Designing a minibinder against ribosomal silencing factor RsfS

The target was ribosomal silencing factor RsfS from an unclassified Geomicrobium.

Target sequence: MNNKELLKVAVQAADGKNAQNLMALDMKGISILADYFIIGHGGSVKQVQAIANEVKSMAEKAGAEVKRMEGYQEGRWVLVDLGDVVAHIFHEEDRLYYNIEKLWGEADQVEISQMLA

Starting binder sequence: SSPAMLMLKLVLGQMVENPDYKDNPELVDSLKKLADAVMKSGDAPRDPDIDDGFRKAIEADDDDALIETSLRALEKYMPDNPDTQKVIKGIRAQ

Predicted starting complex, target first:
Amino acid sequence: MNNKELLKVAVQAADGKNAQNLMALDMKGISILADYFIIGHGGSVKQVQAIANEVKSMAEKAGAEVKRMEGYQEGRWVLVDLGDVVAHIFHEEDRLYYNIEKLWGEADQVEISQMLA
Amino acid sequence: SSPAMLMLKLVLGQMVENPDYKDNPELVDSLKKLADAVMKSGDAPRDPDIDDGFRKAIEADDDDALIETSLRALEKYMPDNPDTQKVIKGIRAQ
Repeated sequence: MNNKELLKVAVQAADGKNAQNLMALDMKGISILADYFIIGHGGSVKQVQAIANEVKSMAEKAGAEVKRMEGYQEGRWVLVDLGDVVAHIFHEEDRLYYNIEKLWGEADQVEISQMLA
Repeated sequence: SSPAMLMLKLVLGQMVENPDYKDNPELVDSLKKLADAVMKSGDAPRDPDIDDGFRKAIEADDDDALIETSLRALEKYMPDNPDTQKVIKGIRAQ
């Protein structure tokens, strides 16, 4: 499975649990640590946990290694490391505080609308 | 490890690709926020030398010291993460 296919699996998993303002960033040439970031949020700790779990579960079912998942218990900012793809699932309040997409404002956004159709 | 430490790792990984990034005021501001979050973490035994390093770098507005202390924090708090040595090596090669 290539990194674009892994990105699609993760995006569809997050969307399947109603992640809000879901976006993807092309990190190639921006960071040595990933090819793509996914950023989304939930309105509650339980929703954040559900989104993160679905990303992890669907990536595993597709044959990807989940290298780590951090922050799950607090459900305020969960990082799911799939290697080439890293998912950042925030509680809405924490997304505003950290403004993670500002740090990577130079990264191209990946068109994900057809992944959600 | 905390989400602040994982984010610090990701920001440092971006600096490997973009050596001039340390001259970016938004990056410096983000590193200071992350350093403050690391110092306020209650999850693990804290290293007072790392905390002192962060405080001194921020007070002196010393970006090089801030970056160096961030690398030491990564090594101390995330020693088993396979990206730790990759990021440290990449930054120090600059």

All structures and outcomes were computed rather than measured, with the effect of each change inferred from the predicted interface.

1. As a result of L6K and E26L, predicted affinity decreased relative to the starting design, which remained the template, meaning the best design so far. In the template, binder Leu6 on helix 1 lay against target Glu70 and Leu79, and binder Glu26 on helix 2 touched target Lys102. The mutant could not be placed reliably, so its contacts were unknown. A charge beside target Leu79 or the loss of an acid near Lys102 could each have been costly.

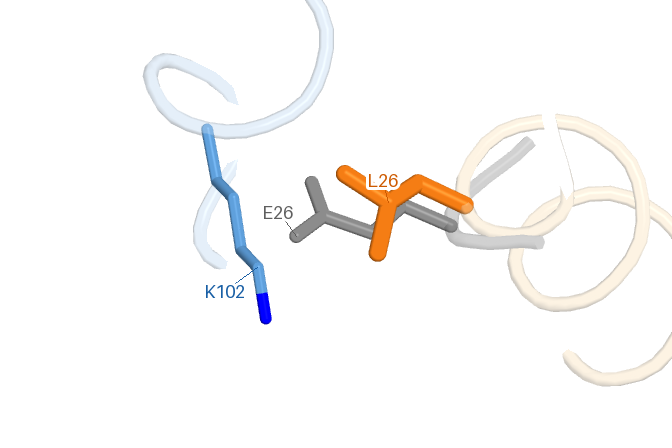
E26L beside target Lys102, with the mutant laid onto the template's pose; close-ups show the old side chain in gray, the new one in orange and target residues in blue. Here and below, any dashes link polar atoms that lie close in one sampled model; a bond that most other predictions lack is treated as absent in the text.

2. The modeled complex suggested that L10A and G13Q, both in helix 1, left binding about the same, and the template was kept. Binder Leu10 had touched target Leu33 and Phe37, whereas the shorter alanine reached only Leu33. Binder Gly13 had only grazed the target loop from Ile30 to Leu33, while glutamine rested against Ile32. Other contacts were both made and broken, so gains may have offset losses.

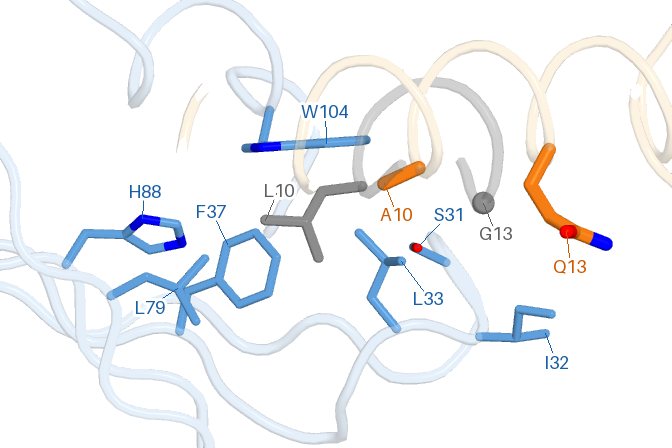
L10A and G13Q among target residues including Ile32, Leu33 and Phe37.

3. My reading of the prediction was that L6M and L27K strengthened binding greatly, and this mutant became the template. In helix 1, binder Met6 kept leucine's contacts with target Glu70 and Leu79 and added Trp77. Binder position 27, in helix 2, made no lasting target contact before or after. The binder also moved: its Pro3 and Met7 met target Tyr98, and its Lys9 left target Leu33 for a salt bridge with Glu70. The longer, flexible methionine plausibly fitted the tryptophan ring better, although an indirect effect of L27K could not be excluded.

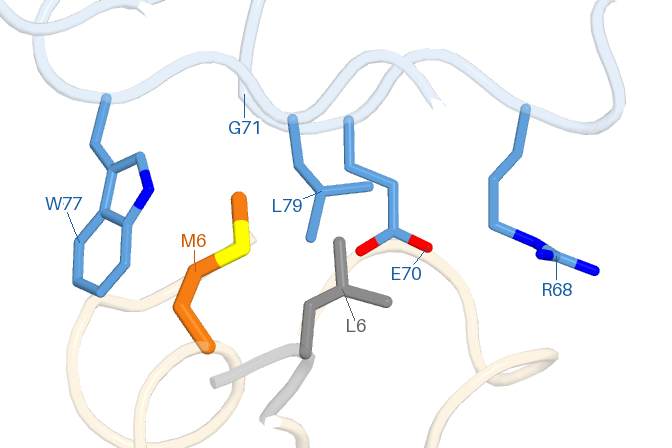
L6M with target Arg68, Glu70, Gly71, Trp77 and Leu79.

4. Versus the template, the mutant with L10E and E59L was predicted to bind about equally well, and it was not adopted. In helix 1, binder Glu10 kept leucine's contacts with target Phe37 and Trp104, lost Trp77, and gained a hydrogen bond to Trp104. That bond may have paid for placing a charge among aromatic rings. In helix 3, binder Leu59 added a contact with target Asn99 and preserved the backbone hydrogen bond to Lys102.

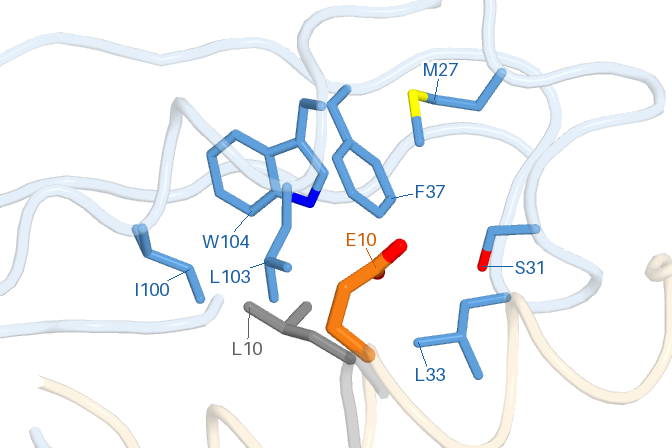
L10E among target residues including Leu33, Phe37 and Trp104.

5. With S1Y and E17D, predicted affinity fell, so the template stood. At the binder's N terminus, Ser1 had hardly reached the target, whereas tyrosine lay against target Gly71, Glu74, Arg76 and Trp77. Binder Glu17, in helix 1, had stretched along target Gly29, Ile30, Ser31 and Ile32. Aspartate, one carbon shorter, hydrogen-bonded to the Ile30 backbone but lost Ser31 and Ile32. Since the charge was unchanged, reach may have mattered, though S1Y could have shared the blame.

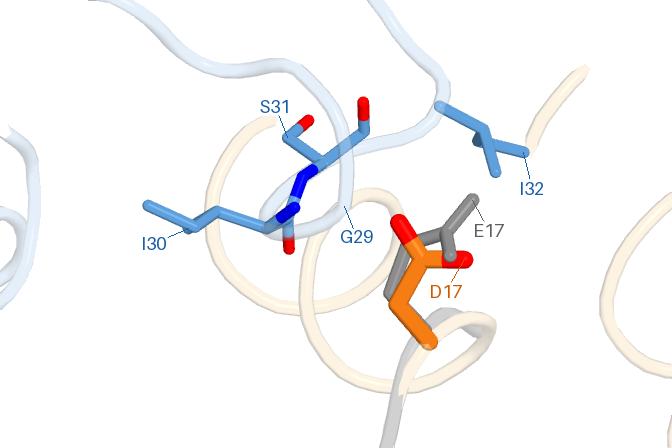
E17D beside target Gly29, Ile30, Ser31 and Ile32.

6. The model suggested that M6G and R55F loosened binding severely, and both were dropped. Binder Met6 had touched target Glu70, Trp77 and Leu79, while binder Arg55, in helix 3, had lain against target Tyr97 and Tyr98 and hydrogen-bonded to Tyr97. No dependable arrangement emerged for the mutant. Glycine removes the side chain and tends to destabilize helices, and a phenylalanine ring cannot replace arginine's hydrogen bond, so either change could have contributed.

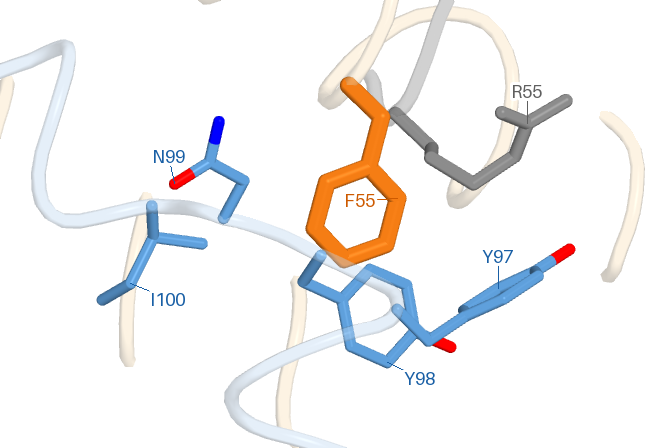
R55F near target Tyr97, Tyr98, Asn99 and Ile100, with the mutant laid onto the template's pose.

7. My guess from the model was that M7Y and R55Y left binding essentially unchanged, and the template stayed. In helix 1, binder Tyr7 kept methionine's contacts with target Tyr98 and Ile100 and traded Trp77 for a hydrogen bond to the Tyr98 backbone. Binder Tyr55 still touched target Tyr97 but lost arginine's hydrogen bond and its contact with Tyr98. An aromatic ring thus seemed tolerable at position 55, which pointed to M6G as the likelier problem in mutant 6.

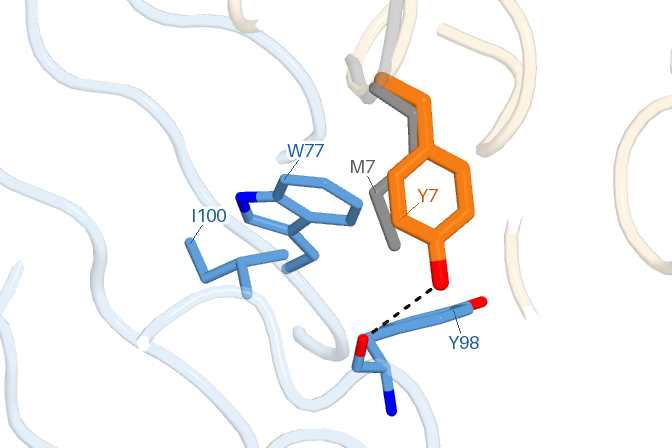
M7Y with target Trp77, Tyr98 and Ile100.

8. Against the template, the helix 1 mutant with P3L and E17L was predicted to bind far worse and was discarded. Binder Pro3 had rested on target Tyr98, whereas Leu3 met Glu70 and Trp77. Binder Leu17 touched the same target loop residues as glutamate had. However, the binder shifted, separating its Met6 from target Glu70 and Trp77 and its Met7 from target Tyr98. The damage may have come from this displacement, which either change could have caused.

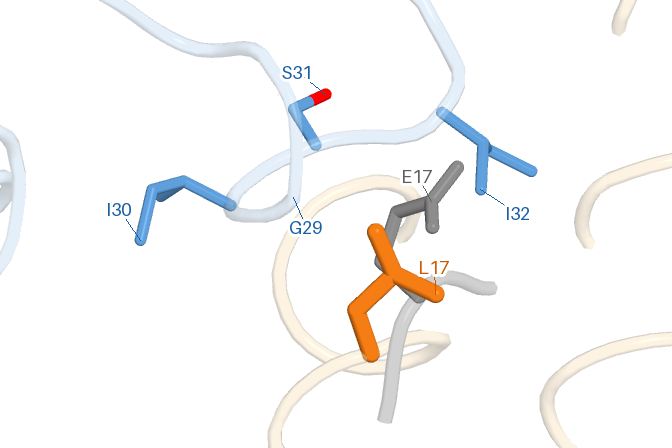
E17L beside target Gly29, Ile30, Ser31 and Ile32.

9. As a result of K9L and E17R, both in helix 1, computed affinity dropped sharply, and the template was retained. Binder position 9 exchanged its salt bridge with target Glu70 for nonpolar contact with Leu33. Binder Arg17 still spanned target Gly29 to Ile32, but with the opposite charge. Again the binder moved, its Met6 leaving target Trp77 and its Pro3 and Met7 leaving target Tyr98. The broken salt bridge and the charge reversal were both plausible causes.

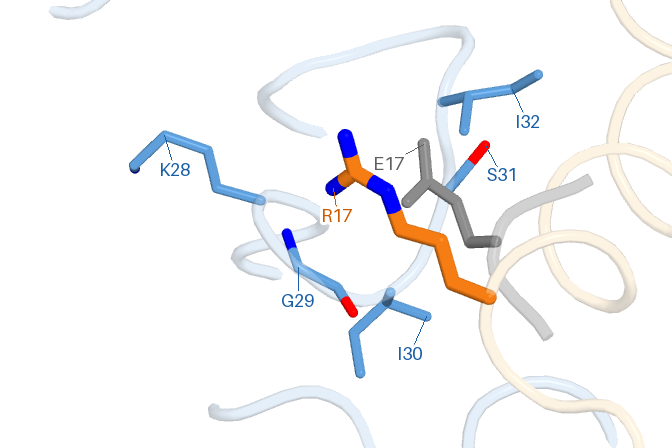
E17R beside the target stretch from Lys28 to Ile32.

10. Modeling indicated that S1Y and E17F weakened binding greatly, and neither was kept. The faint contacts of binder Ser1 and the loop contacts of binder Glu17 had no counterparts to inspect, because the mutant's placement was uncertain. Mutant 5 had also carried S1Y and suffered less, so a bulky, uncharged ring apparently suited position 17 less well than a short acid.

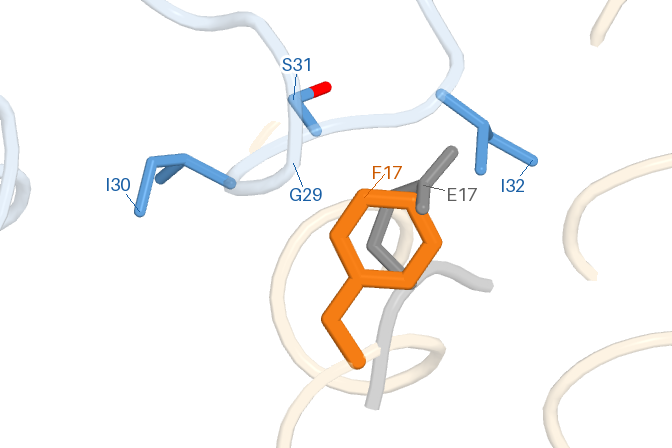
E17F with target Gly29, Ile30, Ser31 and Ile32.

11. I took the prediction to mean that N18D and E26D strengthened binding, and this mutant became the template. Neither binder position 18, in the loop after helix 1, nor position 26, in helix 2, touched the target consistently before or after. The contacts therefore did not explain the gain.

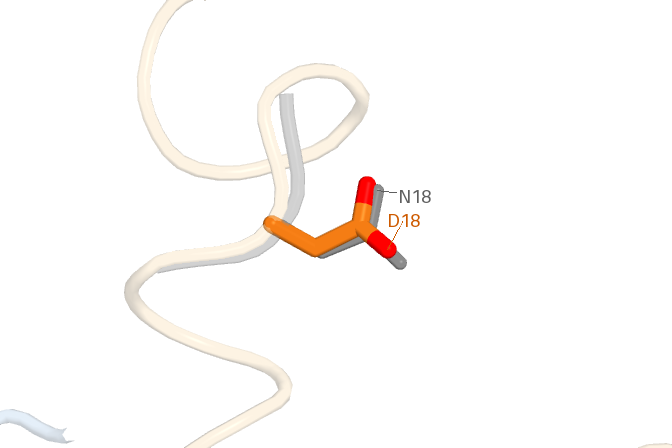
N18D, with no target residue close enough to be drawn.

12. Versus the new template, the mutant with E17A and D43Q was predicted to bind much worse and was set aside. Binder Ala17 kept target Ile30 and Ser31 but no longer reached Gly29 or Ile32. The binder shifted, losing the contact of its Met6 with target Trp77 and those of its Pro3 and Met7 with target Tyr98. Binder loop position 43 had no stable target contact in either form, making the shortened residue 17 the likelier, though unproven, cause.

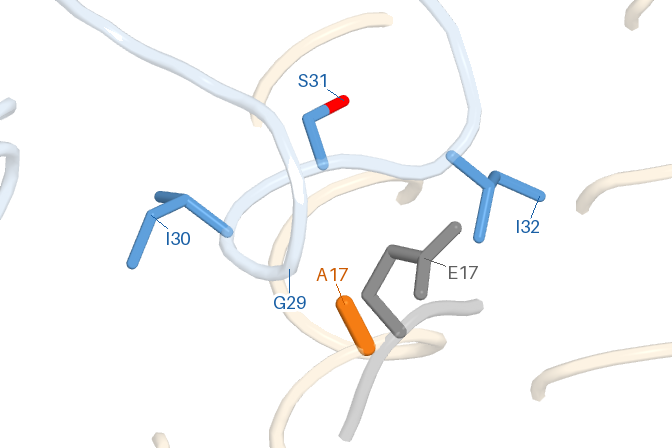
E17A beside target Gly29, Ile30, Ser31 and Ile32.

13. Following K9H and D61E, predicted affinity increased, and both changes entered the template. In helix 1, binder His9 gave up lysine's salt bridge with target Glu70 and settled against Leu33. In a binder loop, Asp61 had only brushed target Lys102, whereas the longer glutamate lay against it. On helix 2, binder Asp36 gained a salt bridge with target Arg68, and binder Met39 packed against target Arg68 and Glu70. These gains apparently outweighed the lost contacts, but neither change could be credited alone.

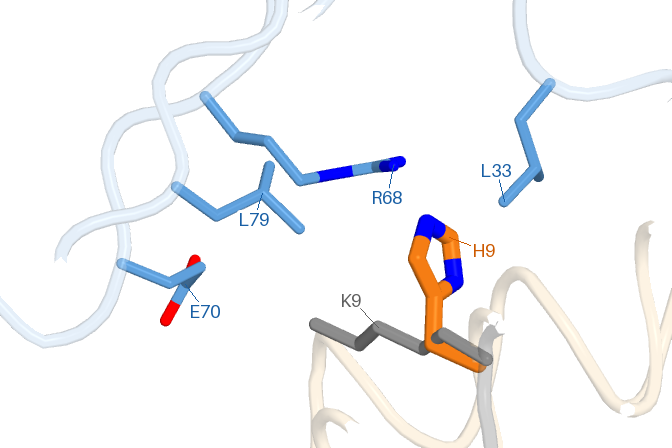
K9H with target Leu33, Arg68, Glu70 and Leu79.

14. The modeled complex suggested that H9F and E59W loosened binding drastically, so the template stood. Binder Phe9 touched target Leu33 just as histidine had. In helix 3, binder Glu59 had held target Lys102 through a salt bridge and a backbone hydrogen bond, while tryptophan found no lasting partner. The binder also shifted, parting its Met6 from target Trp77. Leucine at position 59 had kept the backbone bond and been tolerated, so losing that bond may have mattered more than losing the charge, though H9F could also have contributed.

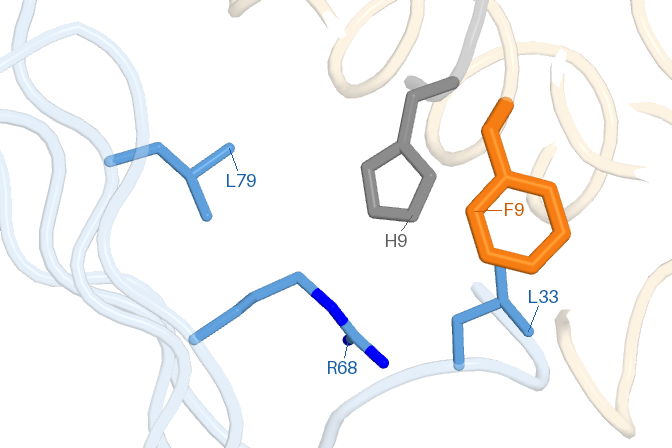
H9F with target Leu33, Arg68 and Leu79.

15. My guess from the prediction was that Q14L and R55S weakened binding, and they were not carried forward. In helix 1, binder Gln14 had hydrogen-bonded to target Trp104, whereas leucine only packed against Ile30 and Trp104. Binder Ser55 kept arginine's contact with target Tyr97 and bonded to its backbone, but binder Arg46 lost its hydrogen bond to target Tyr98. The new contacts seemingly did not repay the lost bonds to these aromatic residues.

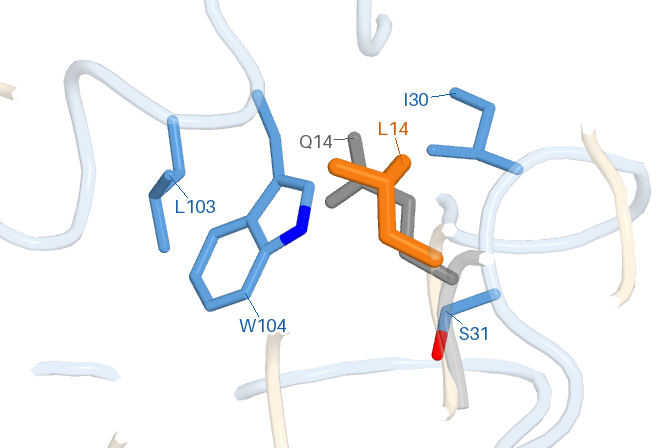
Q14L with target Ile30, Ser31, Leu103 and Trp104.

16. Compared with the template, the helix 1 mutant with H9Y and V16Y was predicted to bind far worse and was rejected. Binder Tyr9 kept target Leu33, added Leu79 and hydrogen-bonded to Arg68. Binder Val16 had rested on target Ile32, but Tyr16 made no consistent contact, and the neighboring binder Glu17 lost target Ser31. A poorer fit along this loop may have outweighed the added contacts, although the larger ring at position 9 might itself have been unfavorable.

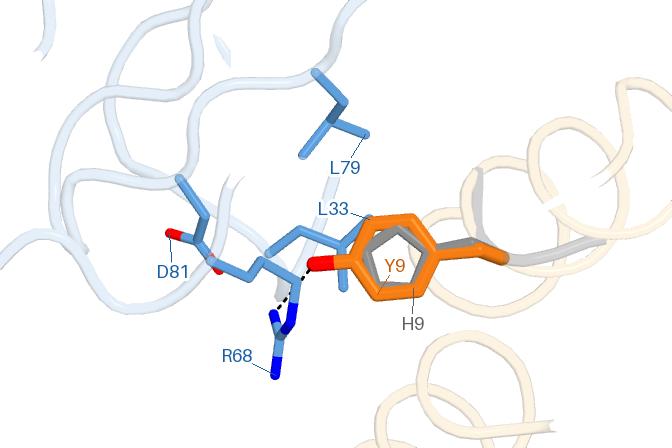
H9Y with target Leu33, Arg68, Leu79 and Asp81.

The best design overall was mutant 13, which carried L6M, K9H, N18D, E26D, L27K and D61E. Its interface was modeled with confidence, and it was predicted to bind far better than the starting design.

Final binder sequence: SSPAMMMLHLVLGQMVEDPDYKDNPDKVDSLKKLADAVMKSGDAPRDPDIDDGFRKAIEAEDDDALIETSLRALEKYMPDNPDTQKVIKGIRAQ

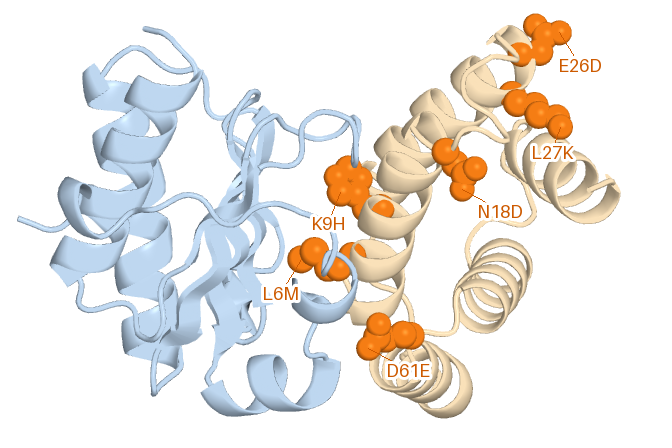
The whole final complex, with the target in pale blue, the binder in pale orange and side chains that differ from the start as orange spheres.

Because changes came in pairs, the preferences at single positions remained inferences. The predictions favored a binder whose helix 1 laid Pro3, Met6, Met7 and Leu10 across the target's aromatic surface of Phe37, Trp77, Tyr98 and Trp104. A flexible, nonpolar residue 6 reaching target Trp77 seemed especially useful, while binder positions 7 and 10 were more forgiving. Further along that helix, the predictions favored histidine at 9 against target Leu33, a hydrogen-bonding side chain at 14 for Trp104, a compact nonpolar one at 16 for Ile32, and glutamate at 17 along the loop beginning at Gly29. Around this core, they favored acids near the target's basic residues, with binder Asp36 at Arg68 and binder Glu59 and Glu61 at Lys102.

The predictions disfavored every mutant that replaced binder Glu17, as well as those with glycine or lysine at 6, leucine at 14, or large aromatic rings at 9, 16 or 59. Extra contacts alone were no sign of improvement, and every shift that drew binder Met6 off target Trp77 came with a large loss of predicted affinity.